# Designing a minibinder against a histone

The target was a histone, with this sequence: MEFSIRSMSILLKQETDKRVSESAANQLGEVLEKFSEDIASDAISLAAEEGYQTVKQEHIKTALDQYLDREIQQSYFS

The starting design was a three-helix minibinder of 86 residues: MDFENMSEEELKKELAKFAMEPAKGLLKLVDKVFDEEDLEFKGGPKSIVKQLLEYLEKKDPEAIKEFFEGIIKAGKKVLEKLKEAQ

The two are predicted to dock like this:
């Protein structure tokens, strides 16, 4: 399964109580797609900073670690 | 707006909270499944996401299945909150 608006929206609609709007399910799918592409984009940038044209597993891990650190540091824990 | 009774700020918080679950889950899955092999992914962001998920599915199909089930469970919780706001 890949992270895409279509794939995630379909899965969420299939698992969701039919009383929830279809538009809300689509927005959650968009969040998943943007999240996955942002992680990959960050990993590409990390690889490029090291002189690589390919992304290694450590670049993906570092991108995820940095993402979680940014979310924790925001006023997310008001 | 698609979330009729929720302010824009409240909506942003809920969507950000939702995205943290796949981030935590993917990090855990990567830590569990990646071995000492040098794996290299090429292409743009969408292609890299596809290669990563395919690799993880091959290495531990049960773990990737649990990862997706966890995402769906988290999404259902957000949708229930949005339903209450309607």
């Amino acid at each position: 399964m890949e992270f895409s608006i279509r794939s995630m929206s379909i899965l969420l609609k299939q698992e969701t109580d039919k009383r929830v709007s279809e538009s809300a399910a689509n927005q959650l799918g968009e969040v998943l797609e943007k999240f996955s592409e942002d992680i990959a984009s960050d990993a590409i940038s990390l690889a490029a900073e090291e002189g690589y044209q390919t992304v290694k597993q450590e670049h993906i891990k570092t991108a995820l670690d940095q993402y979680l650190d940014r979310e924790i540091q925001q006023s997310y824990f008001s | 707006m698609d979330f009729e009774n929720m302010s824009e700020e409240e909506l942003k918080k809920e969507l950000a909270k939702f995205a943290m679950e796949p981030a935590k889950g993917l990090l855990k899955l990567v830590d569990k499944v990646f071995d000492e092999e040098d794996l290299e992914f090429k292409g743009g962001p969408k292609s890299i996401v596809k290669q990563l998920l395919e690799y993880l599915e091959k290495k531990d199909p049960e773990a990737i299945k649990e990862f997706f089930e966890g995402i769906i469970k988290a999404g259902k919780k957000v949708l229930e909150k949005l339903k209450e706001a309607q």

Binder helix 1 laid F18, P22, A23, L26 and L27 along a largely hydrophobic surface that included target L28, V31, L32, F35, L64 and L68. In the following loop, binder F41 hydrogen-bonded backbone to backbone with target V55. Helix 2 lay against target S36, E37, A40 and I44, while helix 3 covered target F3, M8, L11 and L12.

All structures and effects on binding described here came from computational prediction, with no laboratory measurement. Each variant was compared with the incumbent, the best design up to that point.

1. The F18Y+K83F variant was predicted to bind less tightly than the incumbent and was dropped. It could not be placed reliably on the target. Binder F18 had touched target L28, V31 and L32, a greasy patch that might accommodate a hydroxyl poorly, and binder K83 had formed a salt bridge with target D17. Either change could have been responsible.

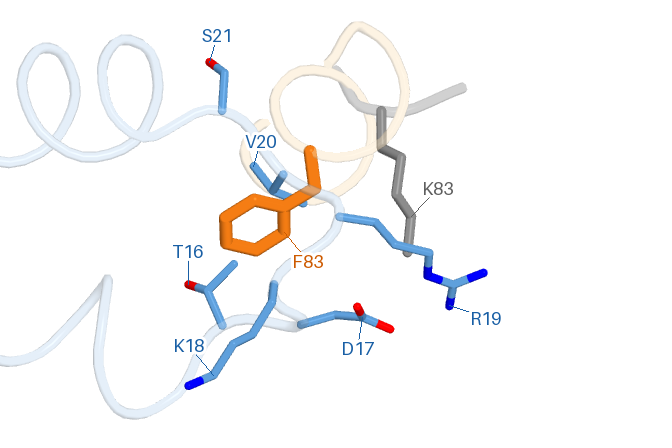
K83F near target D17, K18 and R19, with the variant laid onto the earlier pose; in close-ups the old side chain is gray, the new one orange and the target's residues blue. Throughout, dashed lines are the polar contacts of just the one model drawn; the text goes by what most predictions agree on, which may be fewer bonds.

2. With K13R+A16Y+L26G, computed affinity seemed about the same, so the incumbent stayed. In helix 1, Y16 reached target Q74, and R13 found no lasting partner. Glycine at 26 gave up most of the leucine's contact with target L64. Gain and loss may have cancelled.

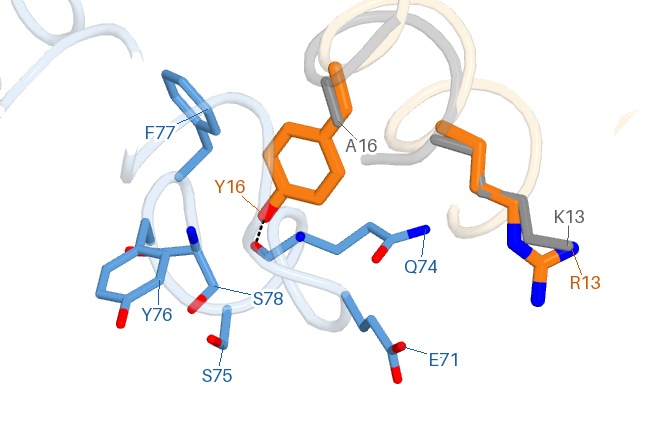
A16Y and K13R beside target E71, Q74 and S78.

3. The D2I+I72L+K83E variant appeared in the prediction to bind about as strongly as the incumbent and was not kept. Binder I2 made no steady contact, while L72 in helix 3 retained target L11 and L12 and added M8. Binder E83 lay against target R19 in place of the old salt bridge to target D17, suggesting that this bridge was dispensable.

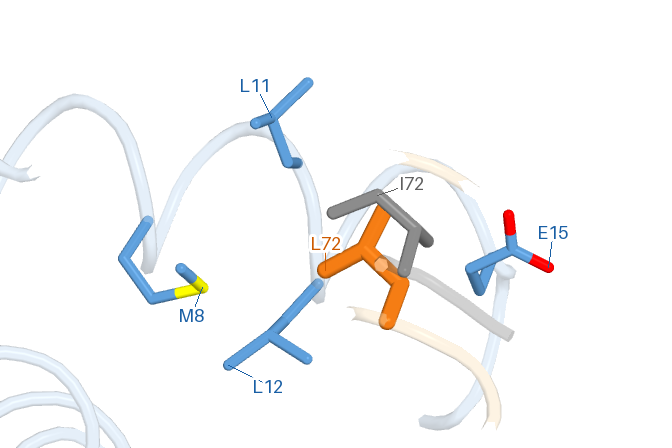
I72L with target M8, L11, L12 and E15.

4. With A23V+V30Y, predicted affinity fell sharply, and the variant was discarded. No dependable pose emerged. In helix 1, A23 had sat against target F35, Y67 and L68, and V30 had grazed target K61 and L64. Valine's branching close to the backbone or tyrosine's bulk might have disturbed the fit.

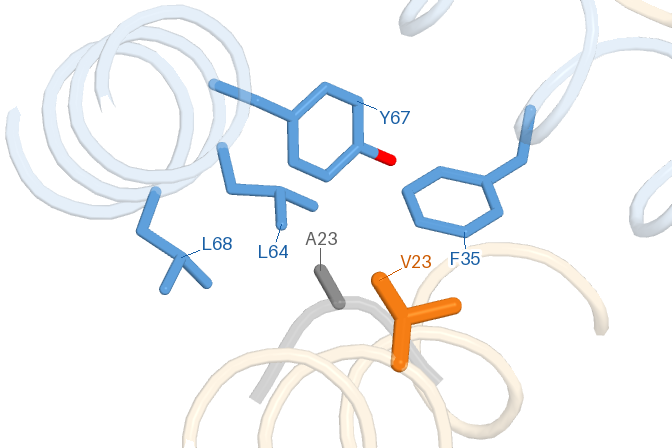
A23V near target F35, L64, Y67 and L68, with the variant laid onto the earlier pose.

5. The A23S+F41D variant was expected to bind far less tightly and was set aside. Its position on the target was uncertain. Both changes put polar groups at hydrophobic contacts: serine facing target F35 and L68, and aspartate where the loop's F41 had met target I60. Shedding water from such groups is costly without a polar partner, a plausible reason for the loss.

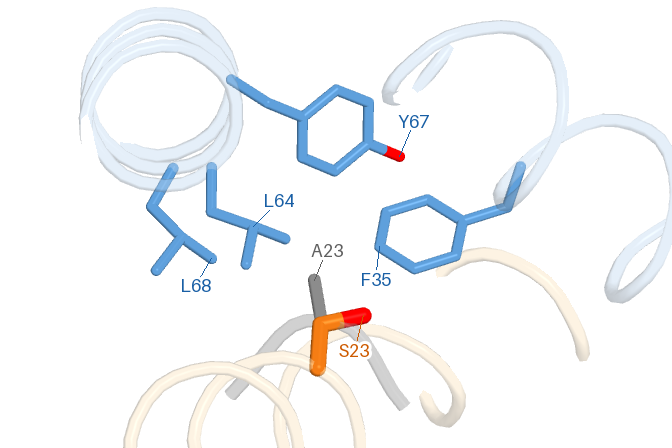
A23S with target F35, L64, Y67 and L68.

6. For A19K+L39H, modelled affinity was higher, and the variant became the incumbent. In helix 1, A19 had only brushed the target, whereas lysine's long hydrocarbon stem rested on target V31. In the loop, H39 made firmer contact with target Q57 than leucine had. Nearby, binder E40 gained a salt bridge with target K56, and binder F34 and F41 picked up target I60 and V55, respectively. A better-seated loop may have contributed.

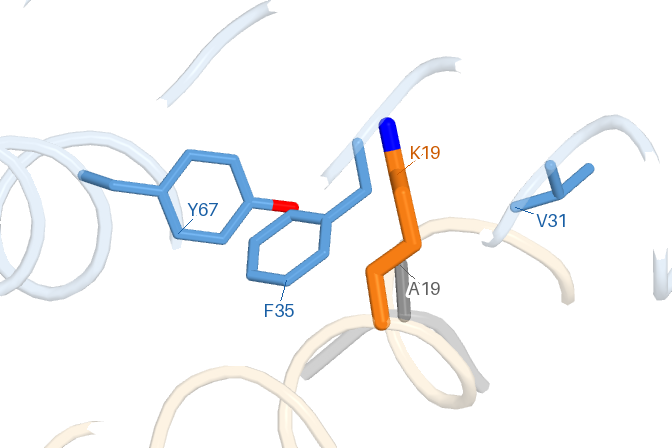
A19K with target V31, F35 and Y67.

7. The A23L+L53F+F68R variant was predicted to bind much less strongly and was rejected. It yielded no trustworthy pose. Position 23 had faced target F35, Y67 and L68, and F68 in helix 3 had touched target F3. In the incumbent, L53 of helix 2 had no steady target contact, so enlarging it might have affected the binder's own packing. The three effects could not be separated.

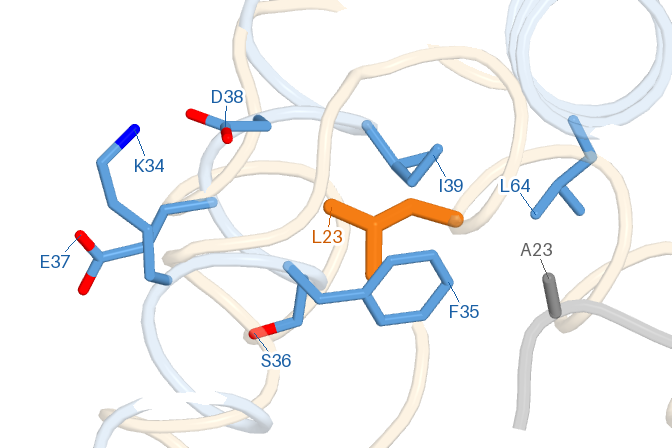
A23L near target F35, I39 and L64, with the variant laid onto the earlier pose.

8. With F34Y+P45I, computed affinity dropped steeply, and the incumbent stood. The variant could not be docked with confidence. The loop's F34 had rested against target Q57, I60 and K61, and P45 against target E37, S41 and I44. The added hydroxyl may have fitted badly, or the start of helix 2 may have needed proline's compact, rigid ring.

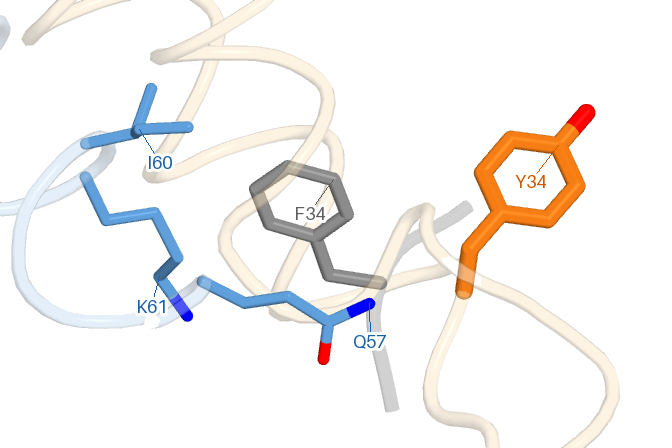
F34Y near target Q57, I60 and K61, with the variant laid onto the earlier pose.

9. The A23L+L27K variant was expected to bind more tightly and took over as incumbent. Binder L23 kept target F35 and Y67 and reached E71. Binder L27 had merely leaned on target L64 and D65, whereas K27 laid its stem along target L64 and L68 and formed a salt bridge with D65. Binder K19 also gained a hydrogen bond to target Y67 and a salt bridge with E71. Lysine plausibly suited this border between hydrophobic and acidic surface. A23L had also been in variant 7, so leucine there was evidently not harmful in every setting.

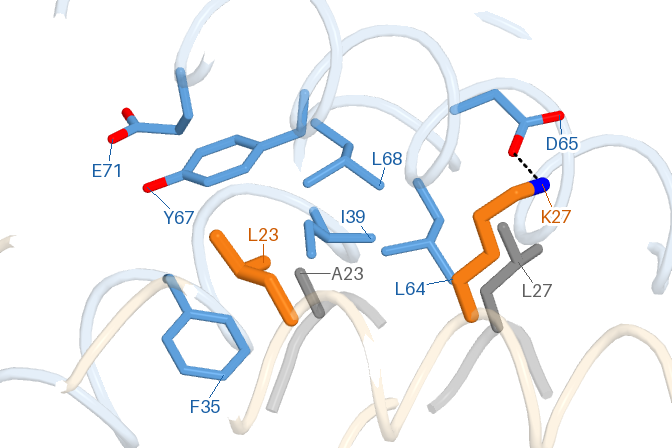
A23L and L27K with target F35, L64, D65, Y67, L68 and E71.

10. For F41V+K42E+I72F, predicted affinity was far lower, and the changes were dropped. No reliable arrangement was found. Binder F41 had covered target V55, Q57 and I60, binder K42 had touched target T54, and binder I72 had met target L11. Valine could in principle keep the backbone hydrogen bond but would fill less space. Both variants that replaced F41 fared badly, though each carried other changes.

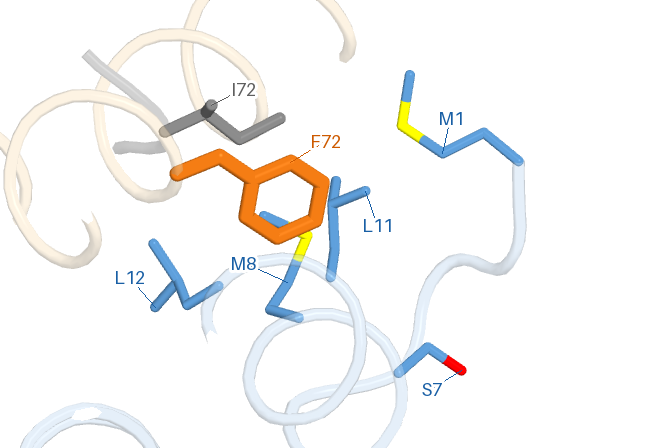
I72F near target M8, L11 and L12, with the variant laid onto the earlier pose.

11. The F34N+E57F variant appeared in the model to bind much less strongly and was not retained. Its placement was unresolved. Asparagine removed the ring that had rested on target Q57 and I60, while binder E57 in helix 2 had made no lasting contact. Losing the ring was the more direct explanation, though an unproven one.

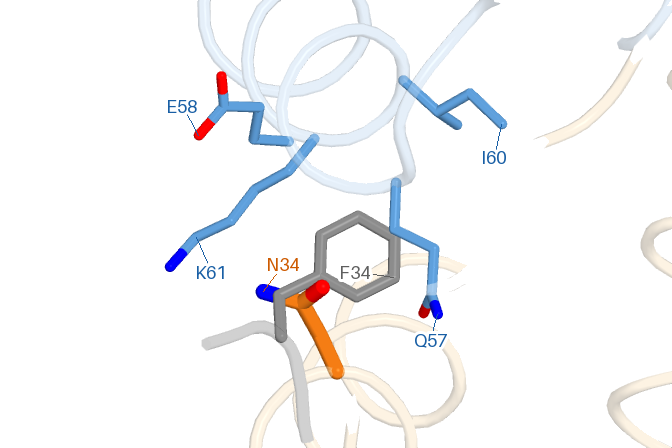
F34N with target Q57, I60 and K61.

12. With D35E+F68L+L79I, expected affinity decreased greatly, leaving the incumbent in place. The loop lost a backbone hydrogen bond between position 35 and target Q57. In helix 3, L68 kept target F3 but lost M1 and M8, and I79 kept target L28 while trading T16 and A24 for V20. Binder F18, though unchanged, came away from target L28, V31 and L32. These chemically mild changes seemed to have shifted the binder off an important hydrophobic patch.

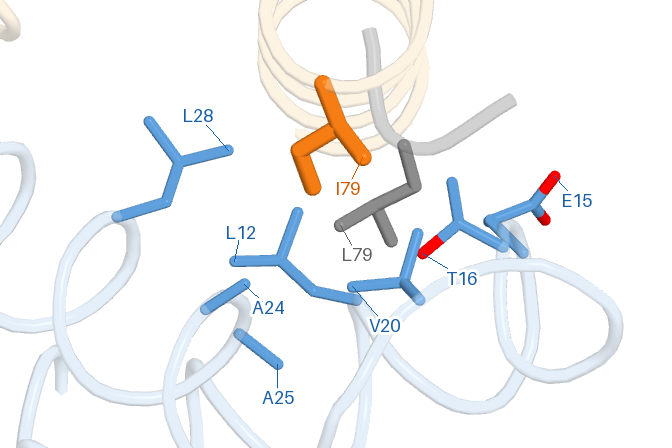
L79I with target T16, V20, A24 and L28.

13. The K27L+I48Y+K76R variant was predicted to bind far less tightly and was discarded. It gave no credible pose. Leucine at 27 could not form the salt bridge with target D65, and tyrosine may have crowded the site where I48 of helix 2 met target A40, I44 and V55. Arginine preserved the charge of binder K76, which had lain against target E15.

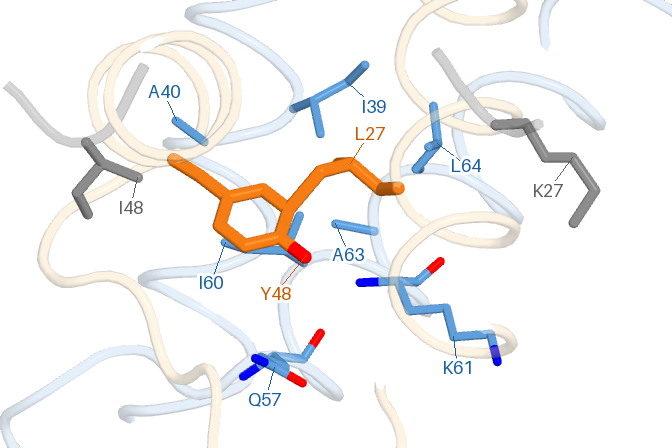
K27L and I48Y near target A40, I60 and L64, with the variant laid onto the earlier pose.

14. For V30F+D31S, modelled affinity was much lower, and the incumbent remained. Binder F30 touched target I60 and L64, where valine had touched K61 and L64, and S31 lost aspartate's faint contact with target K61. Farther along helix 1, F18 lost target V31 and L32, and K19 lost target V31. The larger ring may have levered the helix away, which would also fit V30Y in variant 4.

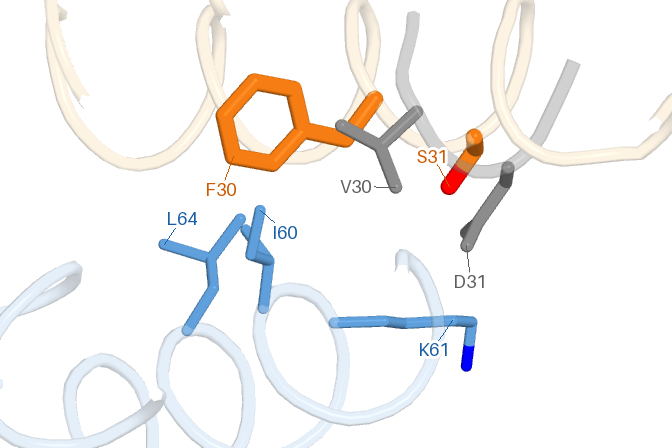
V30F and D31S with target I60, K61 and L64.

15. The M20P+K27R+I48W variant was computed to bind much less strongly and was rejected. Its binding geometry was uncertain. Binder M20 had touched target E71, and proline there risked kinking helix 1. Arginine kept the positive charge facing target D65, but tryptophan was an even larger replacement for binder I48 than tyrosine. Helix distortion and crowding were both plausible.

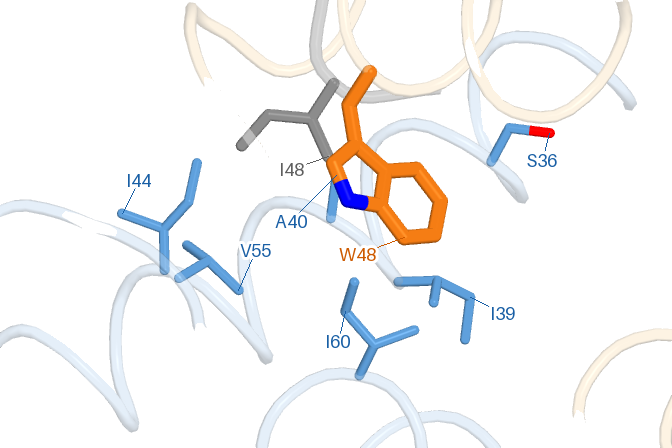
I48W with target A40, I44, V55 and I60.

16. With D35N+E36G+F68R, predicted affinity increased, and the variant became the incumbent. Binder N35 kept the backbone hydrogen bond to target Q57, and G36 and E37 formed their own, although H39 lost its contact there. Glycine's flexibility may have let the loop wrap around that glutamine. Binder R68 touched only target M1, giving up F3 and M8, so the loop was the likelier source of the gain. With both A23L and F68R now tolerated, L53F became the main suspect in variant 7, although the backgrounds differed.

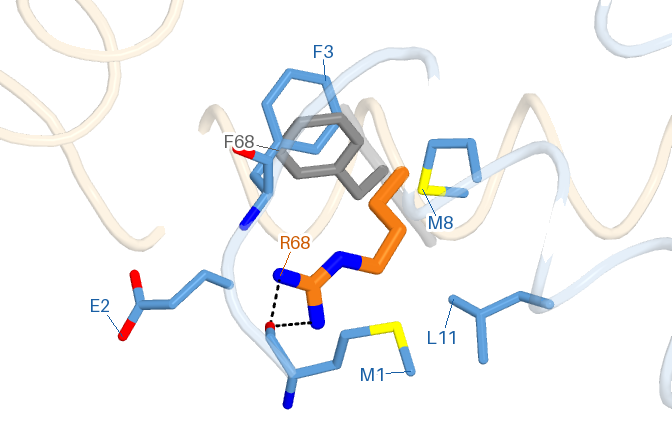
F68R with target M1, F3 and M8.

17. The E37D+I64Q variant was expected to bind about as tightly as the incumbent and was not adopted. Binder D37 kept the backbone hydrogen bond to target Q57 and added further hydrogen bonding to it, but binder D38 lost a salt bridge with target K56. Binder Q64 in helix 3 only skimmed target M1. The loop seemed to have exchanged polar contacts of similar worth.

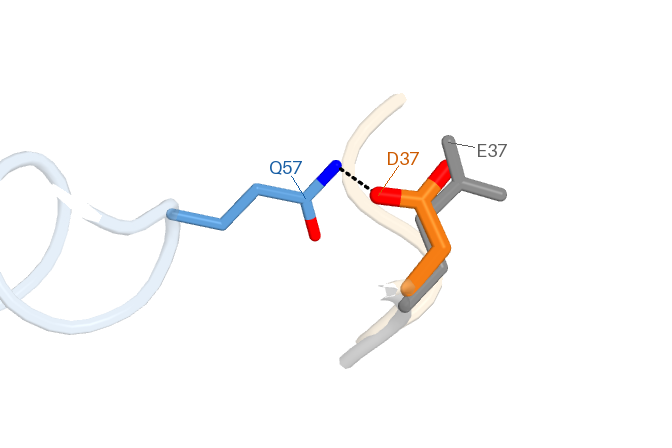
E37D with target Q57.

The best design overall was variant 16, carrying A19K+A23L+L27K+D35N+E36G+L39H+F68R. It had a confidently modelled interface and was predicted to bind far better than the starting design.

Its sequence was: MDFENMSEEELKKELAKFKMEPLKGLKKLVDKVFNGEDHEFKGGPKSIVKQLLEYLEKKDPEAIKEFREGIIKAGKKVLEKLKEAQ

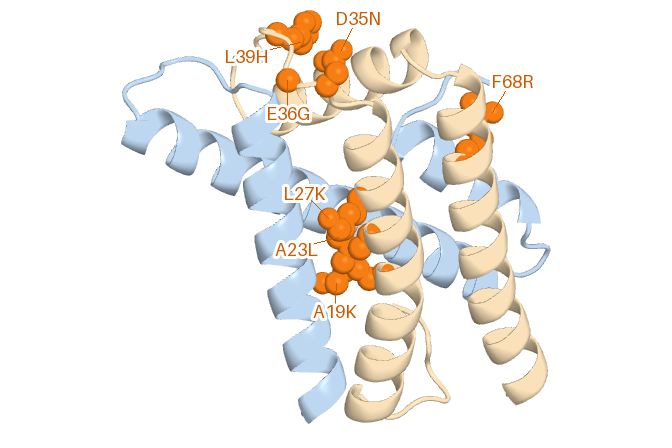
The final complex, with the target pale blue, the binder pale orange and side chains that differ from the start shown as orange spheres.

Because changes always came in groups, the lessons for single positions remained inferences. The predictions favored a hydrophobic face on binder helix 1, with F18 against target L28, V31 and L32, P22 and L23 against target F35, and a modest side chain such as valine at 30. At its edge, they favored lysines at 19 and 27, whose stems covered hydrophobic surface while their charges met target E71 and D65.

In the binder's loop, they favored phenylalanines at 34 and 41 around target I60, backbone hydrogen bonds to target V55 and Q57, glycine at 36, and acidic residues near target K56. On helix 2, they favored keeping the compact P45 and I48 against target I44. Binder positions 2, 13, 16, 26, 64, 68 and 83 appeared more forgiving. The predictions argued against aromatic bulk at binder positions 30, 48 and 53, replacing the loop's phenylalanines, proline in the middle of helix 1, and changes that pulled binder F18 off its hydrophobic patch.